Sequence edits in a minibinder against a Rothia SRPBCC domain-containing protein

The target is an SRPBCC domain-containing protein from Rothia, possibly a single domain of it.

Target sequence: MAEAPPFKIEEVPAELVFEIEHTFKASAEQLFRAFTGKDLLVQWFGPEGWSVPAESAEVDPRVGGVWKFTMVNDDDPSMTSPSNAVFATLEPNKLIEGIETMPAADGEEPGYLYMRIEFKEEGDKTHLKITQGPLPTEYHEPGAQGWTSSFNKLQALVSEI

Starting design, an 80-residue minibinder: MSERRYLLIAEEYMKRYFKGREDGKEFIRRIAESETIEEMIEVVEELKREIFKKGFDKSNMYAALRLYLLLRKLKRLRDQ

Predicted complex (target, then binder):
């Protein structure tokens, strides 16, 4: 049955909580599909210069389901950024929460990385907010640049579907 | 702090999470060479900056986060 740990981003120290917002010319349903559908996610996820090989992706959009994929640098395939999360919360077209387990030594409690994606549809646009943590403070600006770059690809994708 | 318990804590932490990294031996050595908790805090800050310069990937992000958590623990110990 479901064995996802509790989603506890509110327990993350505030300085390690990263947030970014973006407004898309798209419905919440289109954006939700792009995050939860393997075939769409592999088309847009990752900043310019990075891509997600289809064979790396496994997306089972249900509570406790796998949310797995790997970004690979287009110029240097040894540069990879795997994501190995599970869905903790799914509210169709409104909310996605995911938890990734950070590797721990034997006998240690695992660490958890949280991501929350909120969708608020307003007319023909949707406001999206991503909250992630813990994320080292030095990575907040690069993270924002990376997400913004990915959002340009996402906007292009959802304009076609 | 009347004893160097912080050194044991930091060395065990670094061995646990950095032993498998290419830079792990060097990072562990620099921690072990610290003579005061204040020096160790500064070393950990340096290591965080070095990790950030190595690139923006998941392995380095985990390492930076591990160093941040160690830094918090050391600062808490210093302030007792």

All structures and binding outcomes described here are computed predictions, and none has been measured experimentally.

(1) The first candidate carries Y17S and L65T, and ranks lower than its parent sequence, the starting design. On binder helix 4, Leu65 lies against the target's Met102, Pro134 and Pro136, whereas threonine keeps only the prolines. Position 17, on helix 1, only grazes the target either way. Binder Arg72 gains contact with target Pro13, but Arg16 loses its salt bridge to target Glu108. Reduced hydrophobic coverage at 65 is a plausible cause, though the edits are not separated.

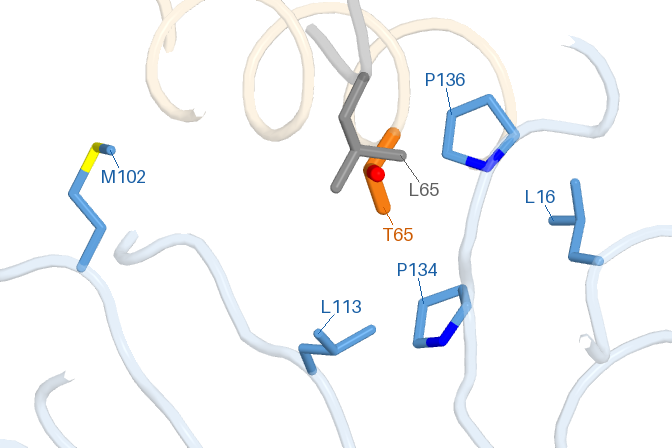
L65T near target Met102, Pro134 and Pro136, with the old side chain in gray, the new one in orange and target residues in blue. Only one of the repeated predictions is pictured each time, with dashes for its possible hydrogen bonds; the text goes by what most predictions agree on, which may be fewer bonds.

(2) Together, R16K, M61I and L69Y are predicted to be helpful, and this candidate becomes the parent sequence. Binder Lys16 preserves the salt bridge to target Glu108 while giving up Ala105. On helix 4, Ile61 retains target Tyr139 but not Leu135 or Pro136. Tyr69 reaches target Leu16, where leucine had no stable contact. This added nonpolar contact may contribute, but no single edit can be credited.

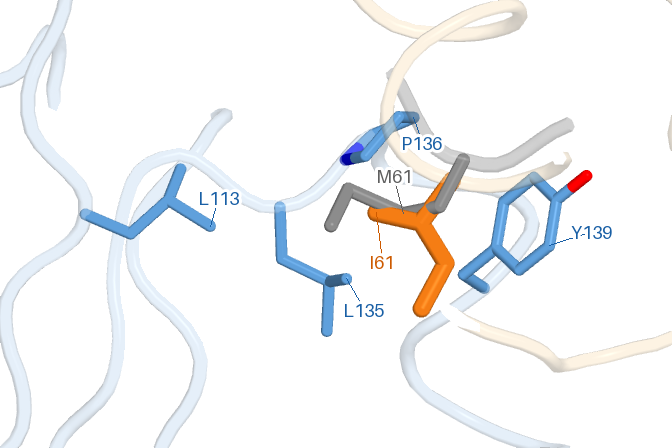
M61I beside target Leu135, Pro136 and Tyr139.

(3) With K58E, predicted binding is greatly reduced. Lys58, on binder helix 4, forms a salt bridge with target Glu100 and hydrogen bonds to Ser83 and the backbone of Pro82. Glutamate still rests against Pro82 and Glu100, but loses these bonds and brings one negative charge close to another. Since the edit stands alone, it suggests that this site needs a positively charged hydrogen-bond donor.

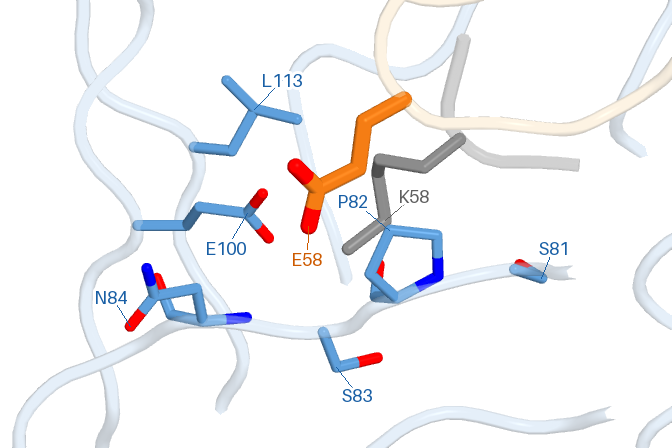
K58E among target Pro82, Ser83 and Glu100.

(4) The reversion I61M leaves predicted binding essentially unchanged, and the parent sequence keeps isoleucine. Methionine adds target Pro136 to the existing contact with Tyr139, and binder Arg66 picks up target Met102. The extra contacts bring no evident benefit, so either hydrophobic residue seems adequate at 61.

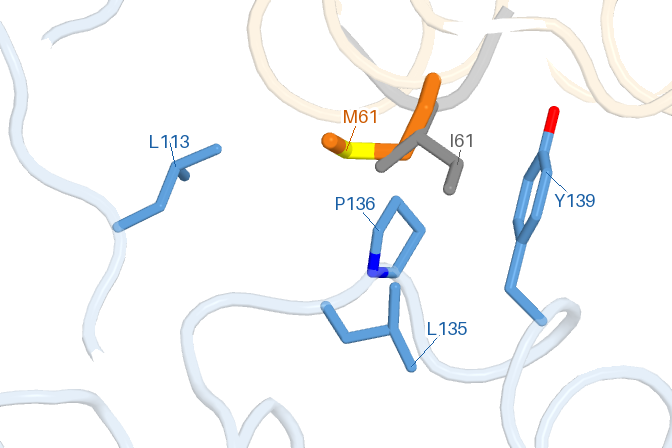
I61M next to target Pro136 and Tyr139.

(5) The candidate with F52L and N60L ranks far lower. Phe52, on binder helix 3, covers Glu138, Tyr139 and Pro142 on a target helix, and leucine falls short of Pro142. Binder position 60 only brushes Tyr139 before and after. That tyrosine gains a hydrogen bond from the backbone of binder Gly55 but loses contact with binder Ala64. The missing ring is the likelier cause, although a surface leucine at 60 may also carry a cost.

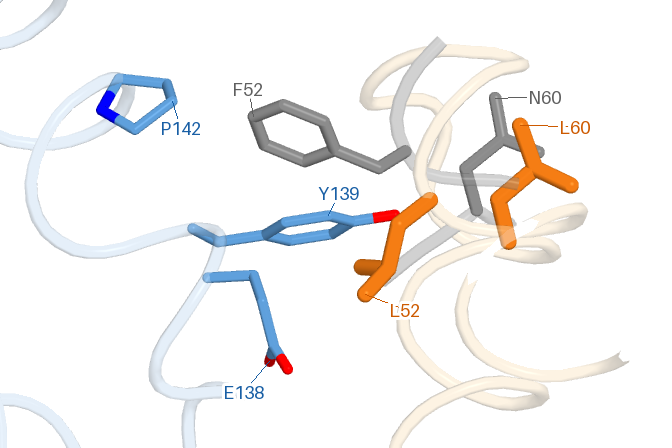
F52L and N60L with target Glu138, Tyr139 and Pro142.

(6) Combining K16P with F52E is predicted to be very harmful. Binder Pro16 touches target Pro103 in place of the salt bridge to Glu108, and proline may also distort helix 1. Binder Glu52 loses target Tyr139 and Pro142 and sits near the like charge of Glu138. Binder Tyr69 also parts from target Leu16. Either edit could account for the decline.

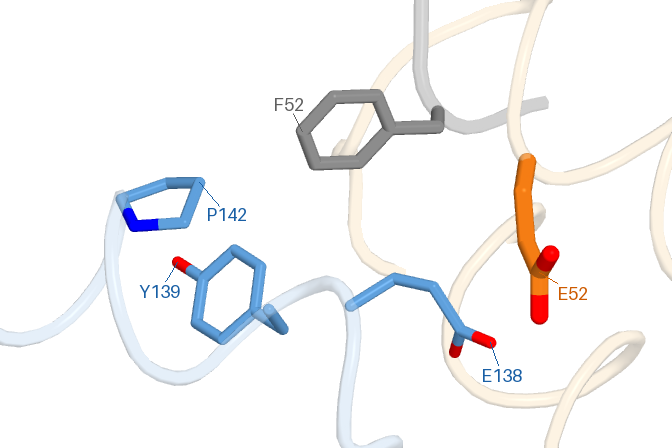
F52E facing target Glu138, Tyr139 and Pro142.

(7) Predicted binding is improved by Y17T and Y62N, and both pass into the parent sequence. Binder Tyr62, on helix 4, hydrogen bonds to target Glu100 and leans on Met102 and Pro103, while asparagine merely skims the latter two. Binder Thr17 gives up the tyrosine's faint contacts. The salt bridge to target Glu108 moves from binder Lys16 to Arg66. The contacts do not readily explain the gain, but they indicate that these tyrosines are dispensable.

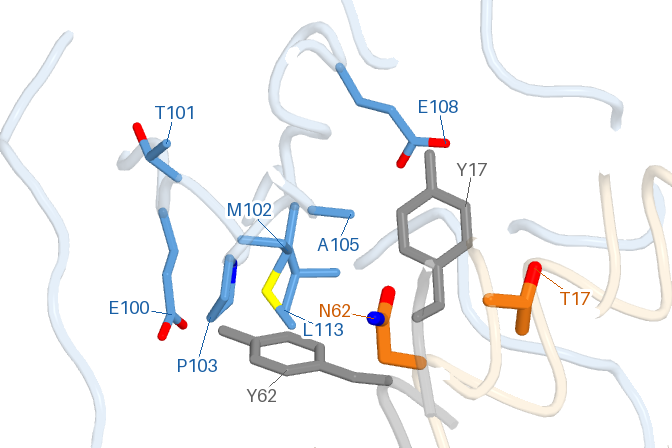
Y62N and Y17T near target Glu100, Met102, Pro103 and Glu108.

(8) A candidate bearing F52H and A64Y ranks far below the parent sequence. Binder His52 holds target Glu138 and Tyr139 but not Pro142. On helix 4, Tyr64 keeps the alanine's contact with target Pro136, loses Tyr139 and hydrogen bonds to Glu138, whose salt bridge with binder Lys48 disappears. The smaller, more polar ring at 52, the added bulk at 64, or both may outweigh the new bond.

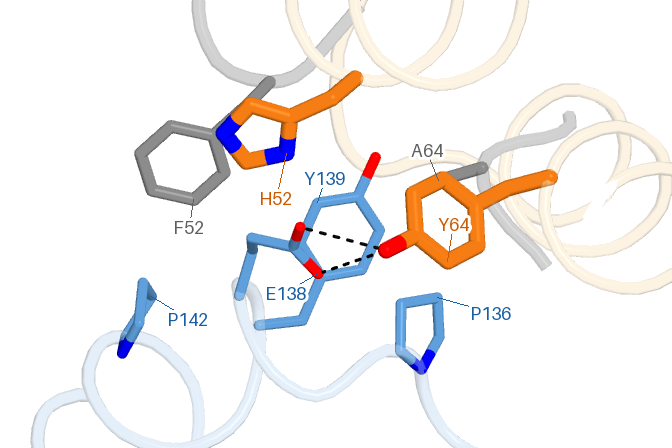
A64Y and F52H around target Pro136, Glu138, Tyr139 and Pro142.

(9) K16I and F52I together sharply reduce predicted binding. Binder Ile16 trades target Glu108 for Ala105, and Ile52 again leaves target Pro142 behind. New hydrogen bonds, from binder Gly55 to target Tyr139 and from binder Arg66 to the target's Pro103 backbone, accompany the loss of the Arg66 salt bridge and of Tyr69's contact with target Leu16. Hydrophobicity alone appears insufficient at 52, although the second edit leaves this uncertain.

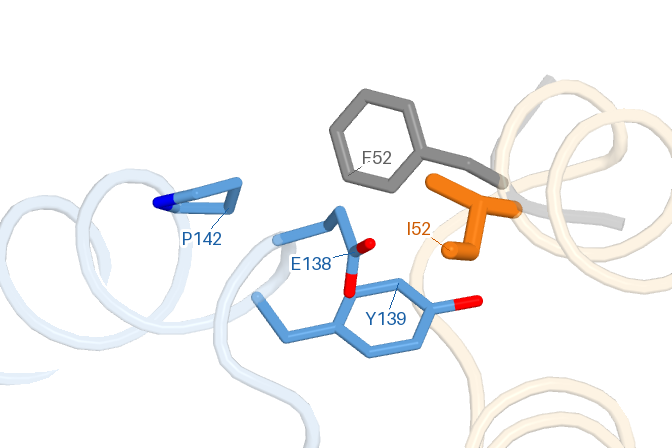
F52I beside target Glu138, Tyr139 and Pro142.

(10) The pair K16A and K19E is predicted to be strongly harmful. Binder Lys16 lies against target Glu108, which alanine scarcely reaches. Lys19, in the loop after binder helix 1, forms a salt bridge with target Asp106, whereas glutamate makes no lasting contact. Both edits remove positive charge opposite an acidic target loop, which probably explains the result without showing which matters more.

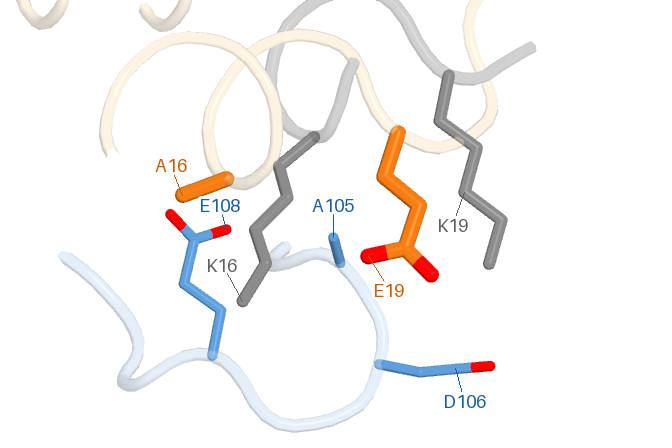
K16A and K19E opposite target Ala105, Asp106 and Glu108.

(11) With Y68F and Y69I, both on binder helix 4, the candidate ranks much lower. Phe68 still lies on target Glu15 and Leu16 but lacks the hydroxyl that bonded to Glu15. Ile69 loses the tyrosine's contact with target Leu16, and binder Leu65 slips off target Pro136. The two tyrosines may jointly secure this loop through a hydrogen bond and aromatic packing.

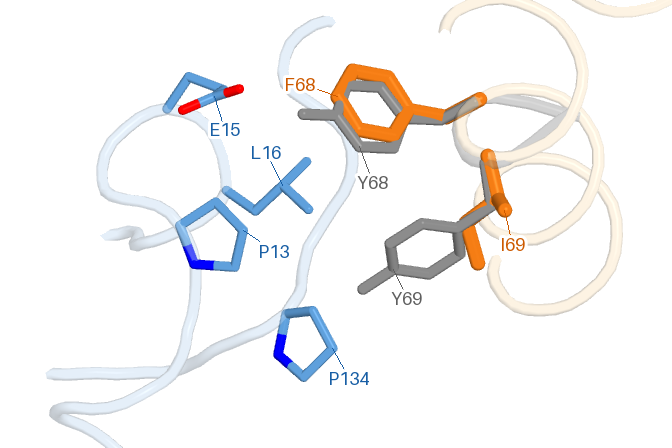
Y68F and Y69I by target Glu15 and Leu16.

(12) L65A alone greatly reduces predicted binding. Binder Leu65 fits against target Leu16, Pro134 and Pro136, while alanine has only glancing contact with the prolines. The binder shifts position, bringing its Tyr69 onto target Pro134 and breaking the salt bridge between its Arg66 and target Glu108. In agreement with the threonine result, this patch seems to require a sizeable nonpolar side chain.

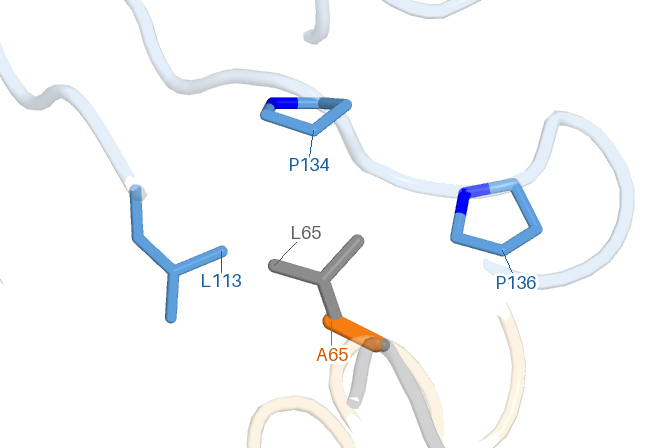
L65A near target Pro134 and Pro136, with the old binder superimposed on the new pose.

(13) A64N is predicted to be helpful and joins the parent sequence. Binder Asn64 keeps the alanine's contacts with target Pro136 and Tyr139 and adds a hydrogen bond to Glu138, the likely source of the gain. Tyrosine also bonded to Glu138, but in a candidate that lost other contacts. The compact amide apparently supplies a donor without disturbing its neighbours.

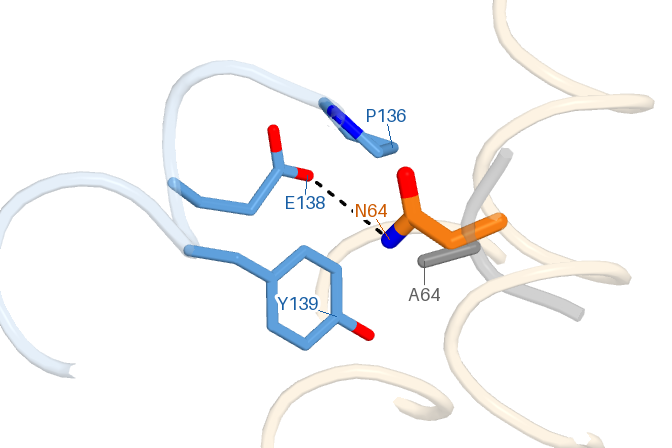
A64N with target Pro136, Glu138 and Tyr139.

(14) The candidate containing F52M and Y68W ranks lower. Binder Met52, like the earlier replacements, misses target Pro142. Binder Trp68 extends to target Pro13 but makes no hydrogen bond to Glu15. Binder Arg66 gains a bond to the target's Glu109 backbone, while Asn64 loses its bond to target Glu138 and Tyr69 leaves target Leu16. The broader ring does not seem to offset these losses, which cannot be assigned to one edit.

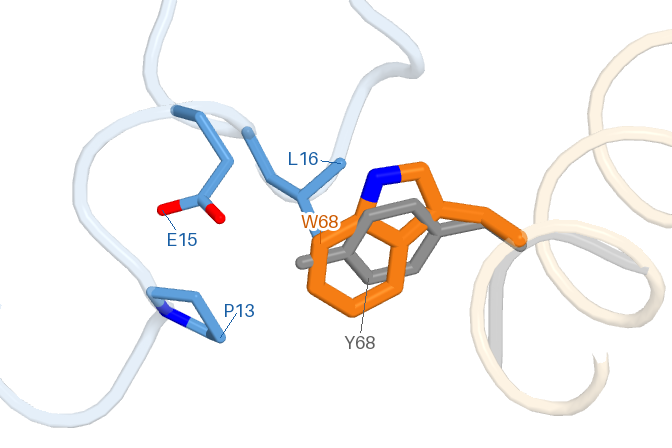
Y68W against target Pro13, Glu15 and Leu16.

(15) E12K is predicted to be harmless, with a ranking about level with the parent sequence, and is not retained. Neither residue at this position on binder helix 1 engages the target steadily. Elsewhere, binder Ile61 meets target Met102 and Arg66 bonds to the target's Glu109 backbone, to no clear effect. Positive charge seems to offer little without an acidic partner in reach.

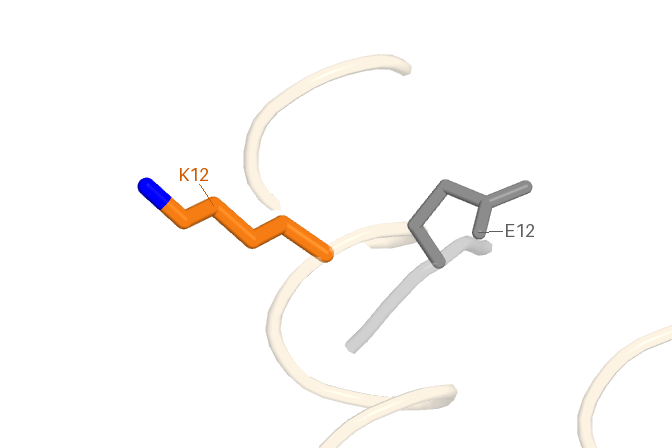
E12K, with no target residue close enough to be drawn.

(16) With T17N and N62A, the candidate ranks higher and becomes the parent sequence. Binder Asn17 lightly touches target Glu108, where threonine had no stable contact. Binder Asn62, which by now bonds to the backbone of target Pro103, gives way to an alanine that only grazes Met102 and Pro103, and binder Ser59 settles against Pro103. A small, helix-favoring residue may let helix 4 sit better here, though the edit at 17 could also contribute.

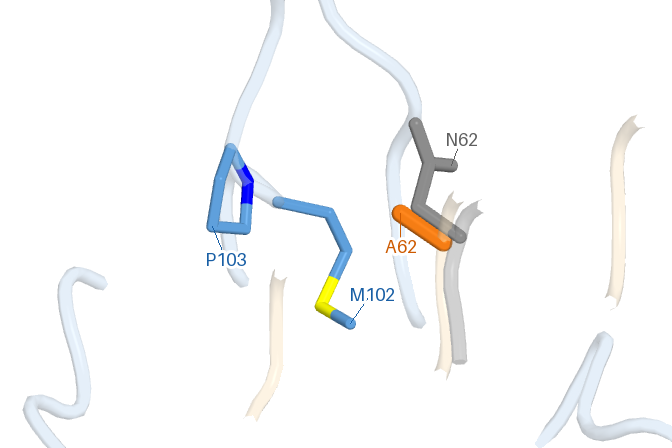
N62A beside target Met102 and Pro103.

(17) Predicted binding is reduced by R66F. In the parent sequence, Arg66 on binder helix 4 only skirts the target loop from Pro103 to Gly111, and phenylalanine finds no steady partner. Binder Lys16 regains its salt bridge to target Glu108 and Ile61 meets target Leu135, but Lys58 and Ser59 both lose target Pro103. A flexible cation probably suits this acidic loop better than a nonpolar ring, even without a persistent salt bridge.

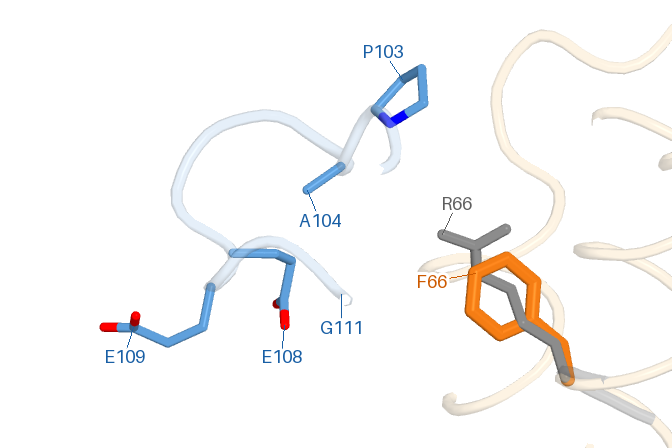
R66F near target Pro103, Glu108 and Glu109.

(18) L65K with Y68F is predicted to be very harmful. Binder Lys65 abandons target Leu16, Pro134 and Pro136 for Met102, Leu135 and a salt bridge with Glu100. Binder Phe68 moves onto the vacated patch and loses target Glu15. The hydrogen bonds from binder Lys58 to target Ser83 and from binder Asn64 to target Glu138 also disappear. The new ion pair apparently cannot compensate for this rearrangement.

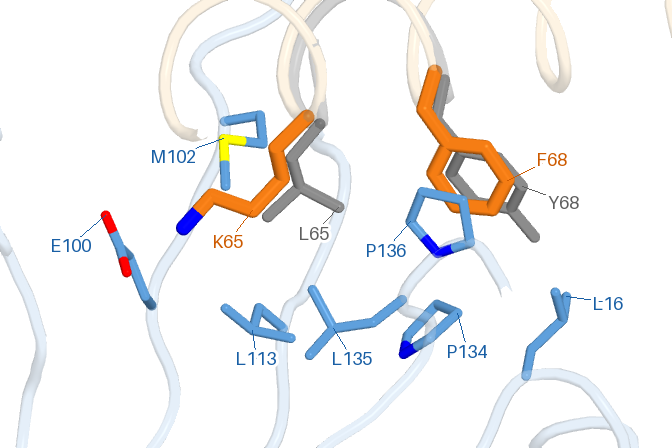
L65K and Y68F among target Leu16, Glu100, Pro134 and Pro136, with the old binder superimposed on the new pose.

The best design overall is candidate 16, which differs from the start by R16K, Y17N, M61I, Y62A, A64N and L69Y. It ranks far higher than the starting design, and its interface is predicted with confidence.

Final sequence: MSERRYLLIAEEYMKKNFKGREDGKEFIRRIAESETIEEMIEVVEELKREIFKKGFDKSNIAANLRLYYLLRKLKRLRDQ

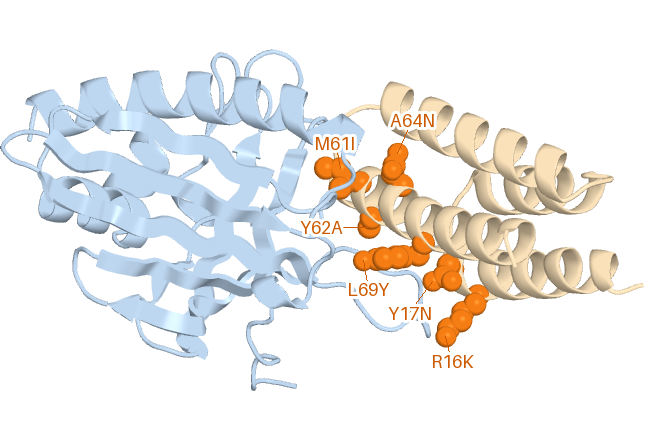
The whole final complex, with the target in pale blue, the binder in pale orange and side chains that differ from the start as orange spheres.

Against this target, the predictions favor an interface carried by binder helices 3 and 4. Single edits give the clearest support to lysine at 58, facing target Glu100, Ser83 and Pro82; leucine at 65, on target Leu16, Pro134 and Pro136; and asparagine at 64, bonding to target Glu138. Combined edits point to phenylalanine at 52, since every replacement loses target Pro142, and to tyrosines at 68 and 69 beside target Glu15 and Leu16. Binder Lys48, paired with target Glu138, and Phe56, on target Tyr139 and Pro142, also contribute contacts but are untested.

Binder position 61 accepts isoleucine or methionine, and 62 can be small. The predictions also favor keeping basic residues at 16, 19 and 66, near the target loop bearing Asp106 and Glu108. They disfavor acidic residues opposite target Glu100 or Glu138, a small or charged side chain at 65, a nonpolar ring at 66, and replacements at 68 that give up the hydrogen bond to target Glu15.